Side-chain substitutions in a minibinder against a 2Fe-2S cluster-binding protein

The target is a 2Fe-2S iron-sulfur cluster-binding protein from Actinomycetes, or possibly one domain of it: MTDHRVRVSMDGEETEHDWPPDTTLLELLRLRGLDAPSSCEEGRCGACVCQVTEGEVKMRRNEVLDATDLADGYILACQSLPVTPNLSVTYD

The starting design is a minibinder of 88 residues: PKEEKKRRLRRIVESEEFHNFVIKAAEKSGGKLTEEFKNMILEFFAERGIFEEDFDEDMINFLKELEEKMKSHPSGGVLLRKVIKLLQ

Modelled complex:
Amino acid sequence: MTDHRVRVSMDGEETEHDWPPDTTLLELLRLRGLDAPSSCEEGRCGACVCQVTEGEVKMRRNEVLDATDLADGYILACQSLPVTPNLSVTYD
Amino acid sequence: PKEEKKRRLRRIVESEEFHNFVIKAAEKSGGKLTEEFKNMILEFFAERGIFEEDFDEDMINFLKELEEKMKSHPSGGVLLRKVIKLLQ
Repeated sequence: MTDHRVRVSMDGEETEHDWPPDTTLLELLRLRGLDAPSSCEEGRCGACVCQVTEGEVKMRRNEVLDATDLADGYILACQSLPVTPNLSVTYD
Repeated sequence: PKEEKKRRLRRIVESEEFHNFVIKAAEKSGGKLTEEFKNMILEFFAERGIFEEDFDEDMINFLKELEEKMKSHPSGGVLLRKVIKLLQ
């Protein structure tokens, strides 16, 4: 059981997943067999950037996204944990 | 010629090669907009015929237009935004 669900748009397809509170978005997608982009996984490079279109996340570490990026909804999947009960993110 | 430079710049920034290079440069710089990061970006452009003096106000505005069009590709748009800040 989990308090969070996320709809993920990737490669033109939408999937929905239960998102455990201590699992990063990148880890979740990998557990579900989705090939999400990554490189450093330390919040420093921007390879794992996607965009939140519904809901909120918190990020453990963010050395690459500035206030403008955050205002546009960009998040680092490798560092993101869910805050709200329902979320939507897109890589498209 | 100015239009030729803009066409070349567009081709460079829209390439996967540029995208991957900026990712690597950001990793080396710890995600910060450092002088090292800027120098790596300038060298990448110089190798492809775009030099630091080419980045006048008009060229910067052109890059900003390209960045706006790339918003539909989150990582690409964010990385180009970083490059623009380094060049200003």

The site on the target comprises a cysteine-containing loop from Ser39 to Ala47, a hydrophobic patch around Val49, Leu65 and Tyr74, and an acidic stretch bearing Glu63, Asp66, Asp69 and Asp72. Helix 2 of the binder lies against the loop, while helix 5 covers the patch and faces the aspartates. All structures and outcomes described here come from computational prediction, and none has been measured in the laboratory. Each variant is made from and compared with the best design so far, called the reference.

P74F replaces a proline in binder helix 5 that rests against target Val49, Cys50, Tyr74 and Tyr91. Predicted binding is reduced, and the proline stays. The variant cannot be placed reliably on the target, so it is only an inference that phenylalanine is too large or that the rigidity of proline matters.

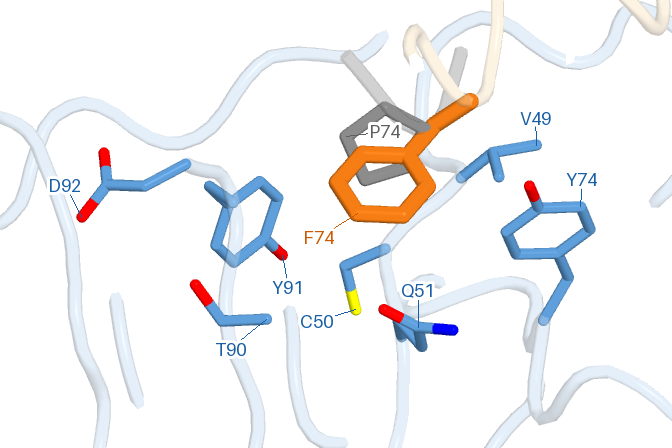
P74F, with the old side chain in gray, the new one in orange and target residues, including Val49, Cys50, Tyr74 and Tyr91, in blue. These views use one predicted model apiece and draw its polar contacts as dashes; the text goes by what most predictions agree on, which may be fewer bonds.

K32V removes a binder loop lysine that forms a salt bridge with target Glu63. The substitution is computed to be favorable and enters the reference. Val32 only grazes target Arg44, Glu63 and Val64, while binder Val78 gains contact with target Val49. The salt bridge is evidently dispensable, and helix 5 may settle better without it.

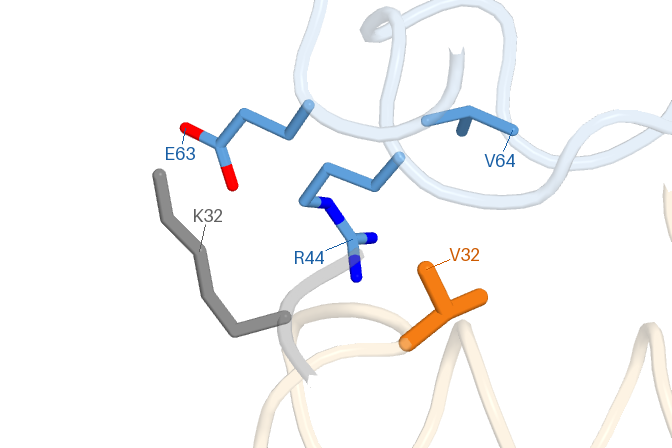
K32V beside target Arg44, Glu63 and Val64.

L33N alters the next loop residue, a leucine with no persistent target contact. Predicted affinity is much higher, and the variant becomes the reference. Asn33 merely brushes target Glu63, which does not explain so large a gain; a polar residue may better suit the loop's exposure or conformation.

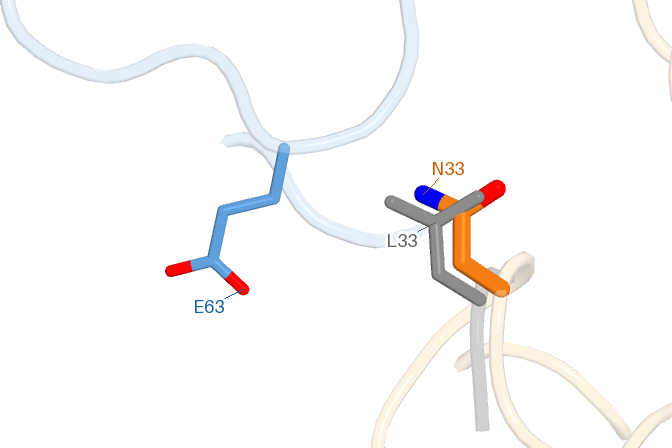
L33N near target Glu63.

S75Q and R81E together change helix 5, where Ser75 hydrogen-bonds to the backbone of target Gly46 and Arg81 pairs with target Asp69 and Asp72. The combination is predicted to destabilize the complex greatly and is discarded. No dependable binding geometry emerges. Glutamate could repel the aspartates and glutamine could crowd the target loop, but their effects cannot be separated.

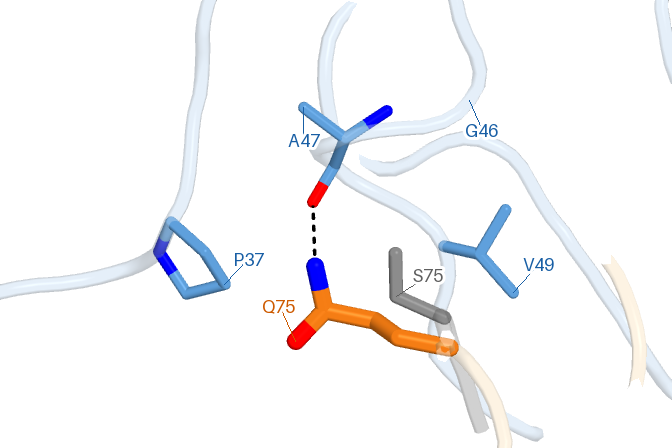
S75Q with target Pro37, Gly46, Ala47 and Val49.

S29L enlarges a binder loop serine that has only marginal contact with target Arg44. Predicted binding is sharply reduced, so serine remains. The variant's position on the target is uncertain, but a bulky hydrophobic group may distort the loop following helix 2.

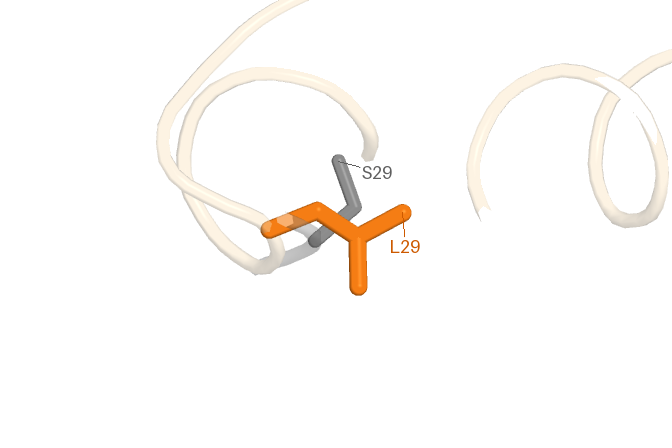
S29L, with no target residue close enough to be drawn.

K82Q neutralizes a helix 5 lysine that forms salt bridges with target Asp66 and Asp69, lies against target Val64 and hydrogen-bonds to that valine's backbone. The change is computed to be highly unfavorable and is not kept. Although the resulting complex is too uncertain to inspect, the loss of positive charge beside the aspartates is a plausible cause.

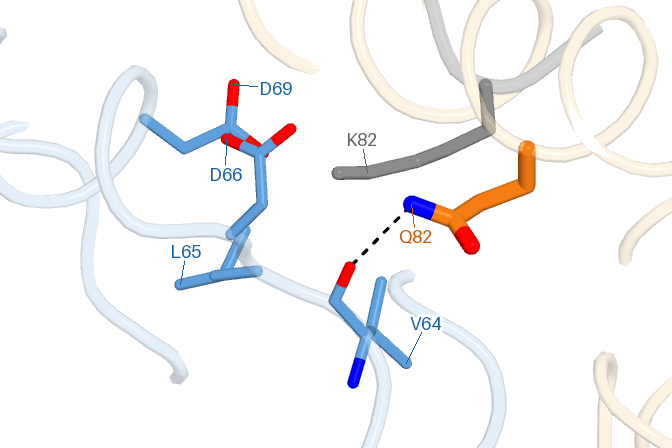
K82Q with target Val64, Leu65, Asp66 and Asp69.

V78A shortens a helix 5 valine that, in the current reference, contacts target Val49 and Tyr74. Predicted affinity is much lower, and valine is retained. No arrangement of the two chains is well supported; alanine is probably too small to fill the space over the hydrophobic patch.

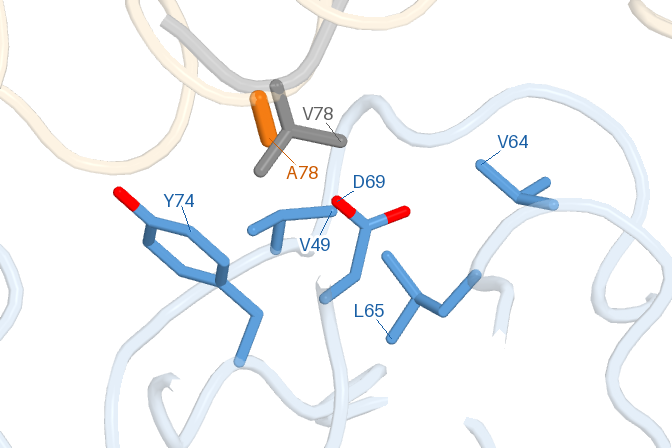
V78A with target Val49, Val64, Leu65, Asp69 and Tyr74.

I50L and G77R alter a binder loop and helix 5, respectively, at positions that make no consistent contact with the target. Predicted binding is improved, and both are carried forward. Leu50 still has no lasting contact, whereas Arg77 hydrogen-bonds to target Tyr74 and binder Val78 regains contact with target Leu65 and Asp69. These contacts suggest a better-seated helix 5, although neither substitution is tested alone.

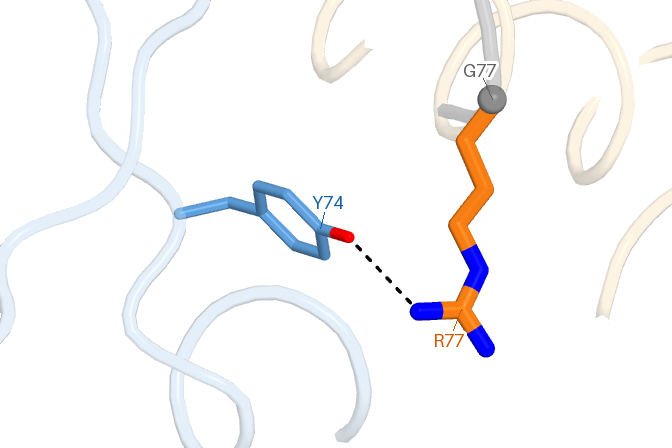
G77R beside target Tyr74.

V78I lengthens the binder valine that now sits against target Val49, Leu65, Asp69 and Tyr74. Predicted binding is essentially unchanged, and the reference keeps valine. Isoleucine reaches the same residues, suggesting that the extra carbon fits but adds little.

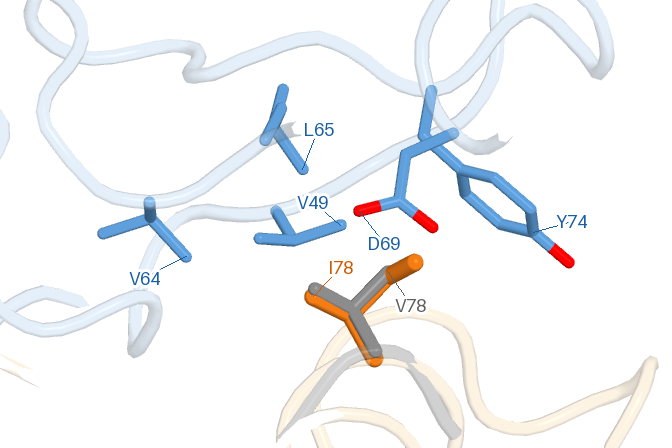
V78I among target Val49, Val64, Leu65, Asp69 and Tyr74.

G76K replaces a helix 5 glycine that has no regular partner on the target. The substitution is predicted to stabilize the complex and joins the reference. Lys76 has no such partner either, so contacts offer no explanation. Lysine favors a helix more than glycine does, and its charge may also complement the acidic target at a distance.

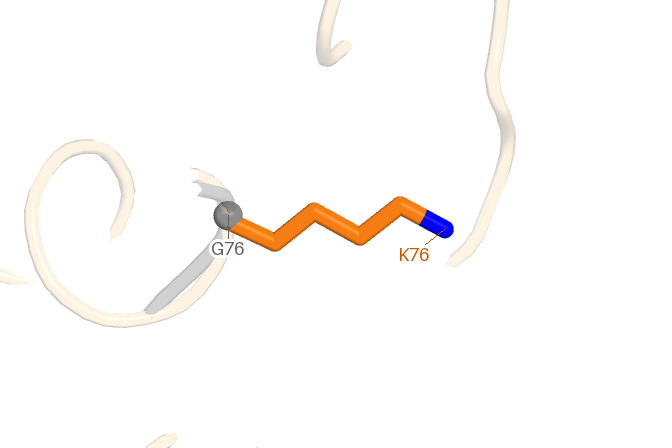
G76K, with no target residue within drawing distance.

E27V changes a helix 2 glutamate that lies against target Cys40 and Cys45 and hydrogen-bonds to target Ser39, the Cys40 backbone and, through its own backbone, target Arg44. Predicted affinity is about the same, and the variant is not adopted. Val27 keeps only the Cys45 contact, and binder Ala26 loses its backbone bond to Arg44. New hydrogen bonds may compensate, linking the binder's Gly30 backbone to Arg44 and its Asn33 to the backbone of target Glu63.

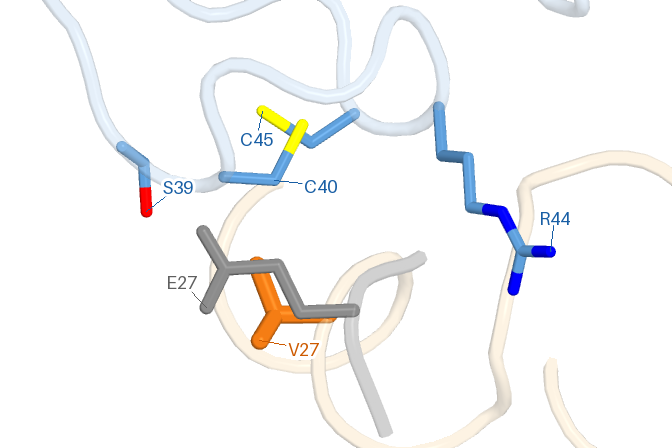
E27V with target Ser39, Cys40, Arg44 and Cys45.

K82E reverses the charge of the binder lysine that engages target Val64, Asp66 and Asp69. Predicted binding is greatly reduced, leaving the reference as it is. Glu82 brings a negative charge close to both aspartates, presumably turning attraction into repulsion, and binder Ala26 loses its bond to target Arg44.

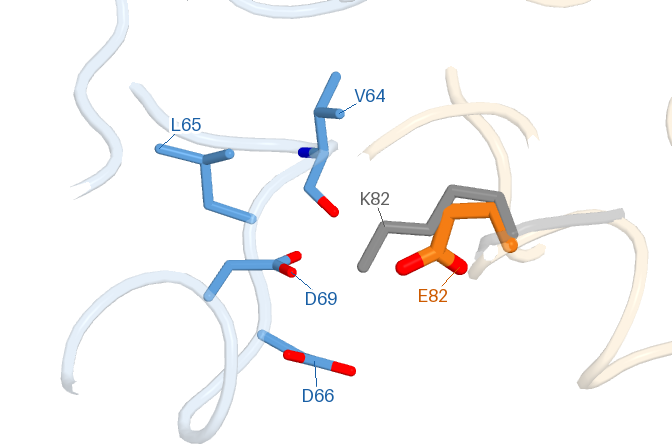
K82E beside target Val64, Leu65, Asp66 and Asp69.

S29A removes the hydroxyl from the binder serine that skims target Arg44. The effect is computed to be roughly neutral, and serine stays. Ala29 makes no sustained contact, binder Ala26 and Glu27 lose their backbone bonds to Arg44, and Glu27 leaves target Cys45. Together with the leucine result, this suggests that small size matters more here than the hydroxyl.

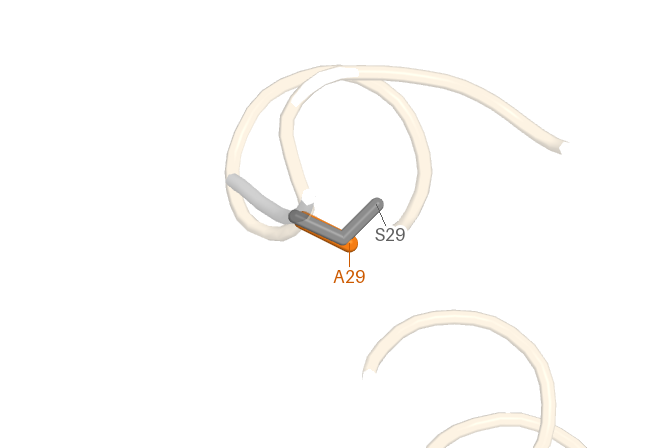
S29A, with no target residue near enough to appear.

K82Y puts an aromatic ring in place of the binder lysine that contacts target Val64, Asp66 and Asp69. Predicted affinity is far lower, and the variant is set aside. Tyr82 scarcely reaches Val64, and the salt bridges are gone. The binder loop at positions 30 to 33 gains contacts, while helix 2 loses some with target Cys40, Arg44 and Cys45. Glutamine, glutamate and tyrosine thus all point to a need for positive charge at this position.

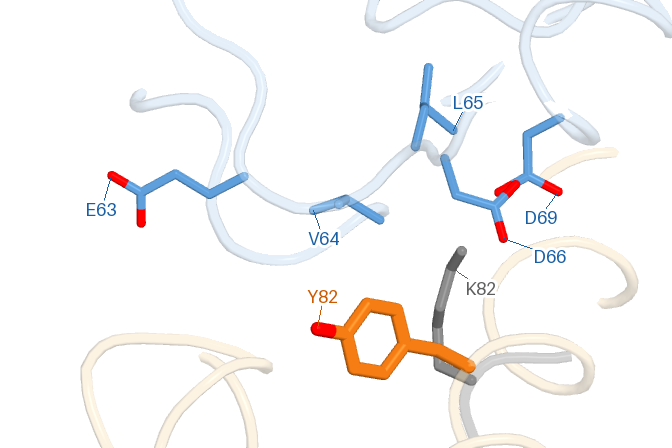
K82Y with target Glu63, Val64, Leu65, Asp66 and Asp69.

S72I and R81M replace a binder loop serine lightly touching target Tyr91 and Asp92 and the arginine paired with target Asp69 and Asp72. Together they are computed to be strongly unfavorable, and neither is kept. Ile72 has no stable contact, and Met81 only brushes target Asp69 and Tyr74. Binder Arg77 also loses its bond to Tyr74, and binder Val78 its contact with Asp69. The missing salt bridges are a plausible cause, but the loop substitution may contribute.

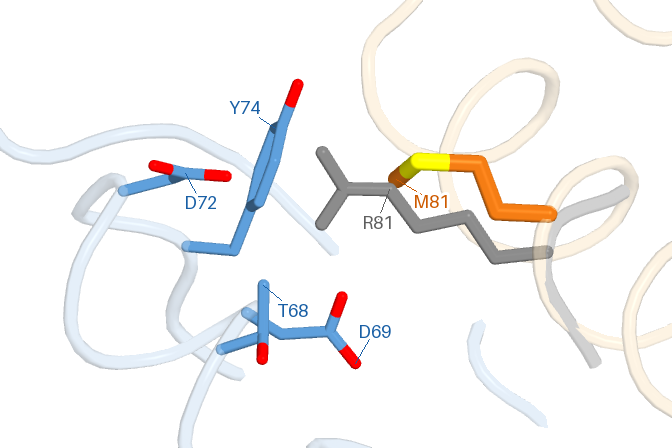
R81M near target Thr68, Asp69, Asp72 and Tyr74.

L79Y changes a helix 5 leucine resting on target Gly46. It is predicted to destabilize the complex markedly and is dropped. Tyr79 contacts target Cys45 and Gly46 and hydrogen-bonds to the target backbone at Cys45 and Ala47, and binder Asn33 and Arg77 also gain contacts. However, binder Ile23, Ala26 and Glu27 each lose an interaction with the target loop, suggesting that the larger ring is accommodated at the expense of helix 2.

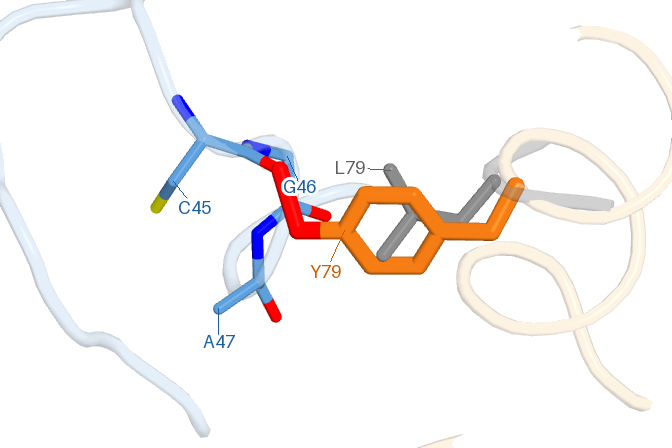
L79Y with target Cys45, Gly46 and Ala47.

A26E replaces a helix 2 alanine that lies against target Cys45 and bonds through its backbone to target Arg44. Predicted binding is much reduced, so alanine remains. Glu26 still touches Cys45 and gains a hydrogen bond to the backbone of target Gly46, but its Arg44 bond disappears and binder Glu27 loses contact with Cys45. A long, charged side chain probably fits poorly where the chains approach so closely.

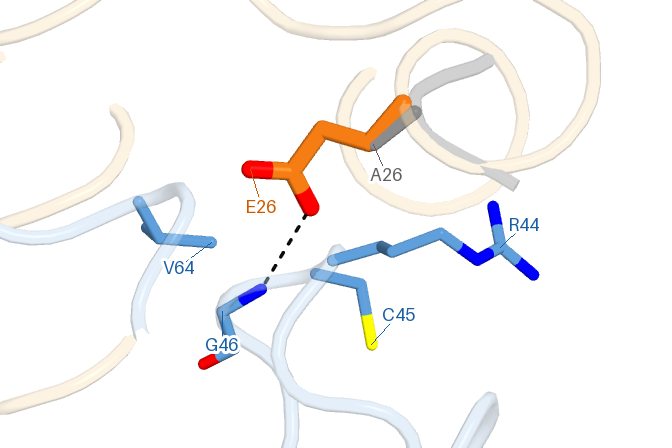
A26E with target Arg44, Cys45, Gly46 and Val64.

V78L exchanges the binder valine over target Val49, Leu65, Asp69 and Tyr74 for leucine. The variant has far lower predicted affinity and is not retained. Leucine touches the same residues, but binder Arg77 loses its hydrogen bond to target Tyr74. Since isoleucine is tolerated and alanine is not, the position appears to need hydrophobic bulk that branches at the beta carbon.

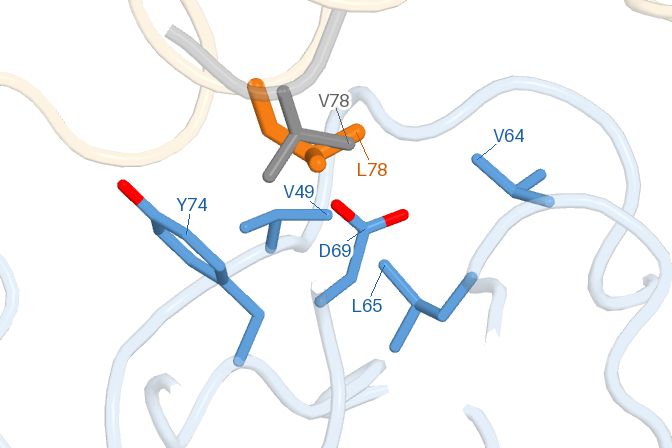
V78L among target Val49, Val64, Leu65, Asp69 and Tyr74.

A26M and R81Y change the binder alanine that contacts target Arg44 and Cys45 and the arginine that bridges target Asp69 and Asp72. The pair is computed to be very unfavorable, and the reference stands. Met26 touches target Cys45 and Val64 but lacks the Arg44 bond, while Tyr81 hydrogen-bonds to target Asp66 and lies against Asp69. Crowding at position 26, loss of charge at position 81, or both could be responsible.

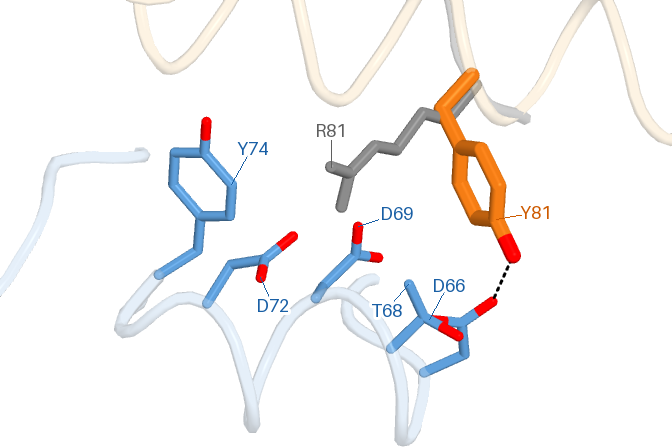
R81Y with target Asp66, Thr68, Asp69, Asp72 and Tyr74.

The best design carries K32V, L33N, I50L, G76K and G77R. Its interface is modelled with confidence, and its predicted binding is greatly improved over the start. Its sequence is: PKEEKKRRLRRIVESEEFHNFVIKAAEKSGGVNTEEFKNMILEFFAERGLFEEDFDEDMINFLKELEEKMKSHPSKRVLLRKVIKLLQ

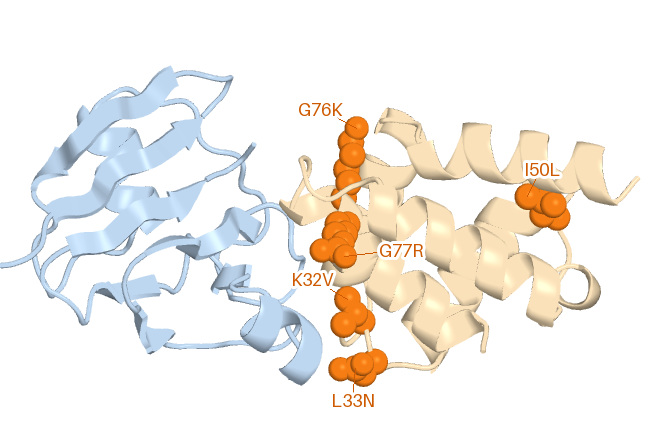
The final complex, with the target in pale blue, the binder in pale orange and the side chains that differ from the start as orange spheres.

The predictions favor a binder whose helix 5 offers compact hydrophobic residues to the target's nonpolar surface and positive charge to its aspartates. On the binder, this means proline at 74, valine or isoleucine at 78, leucine rather than tyrosine at 79, and lysine at 82. Binder Ser75, Arg77 and Arg81 supply polar contacts that appear worth keeping, although the evidence for each comes only from paired substitutions. On helix 2, Ile23 and a small residue at 26 lie against target Cys45, while position 27 accepts glutamate or valine.

Outside the main contacts, the predictions favor a small residue at binder position 29, valine at 32, asparagine at 33 and lysine at 76. They disfavor acidic or neutral replacements facing target Asp66 and Asp69, alanine or leucine at binder position 78, and added bulk against the target loop around Cys45, even when that bulk brings new hydrogen bonds.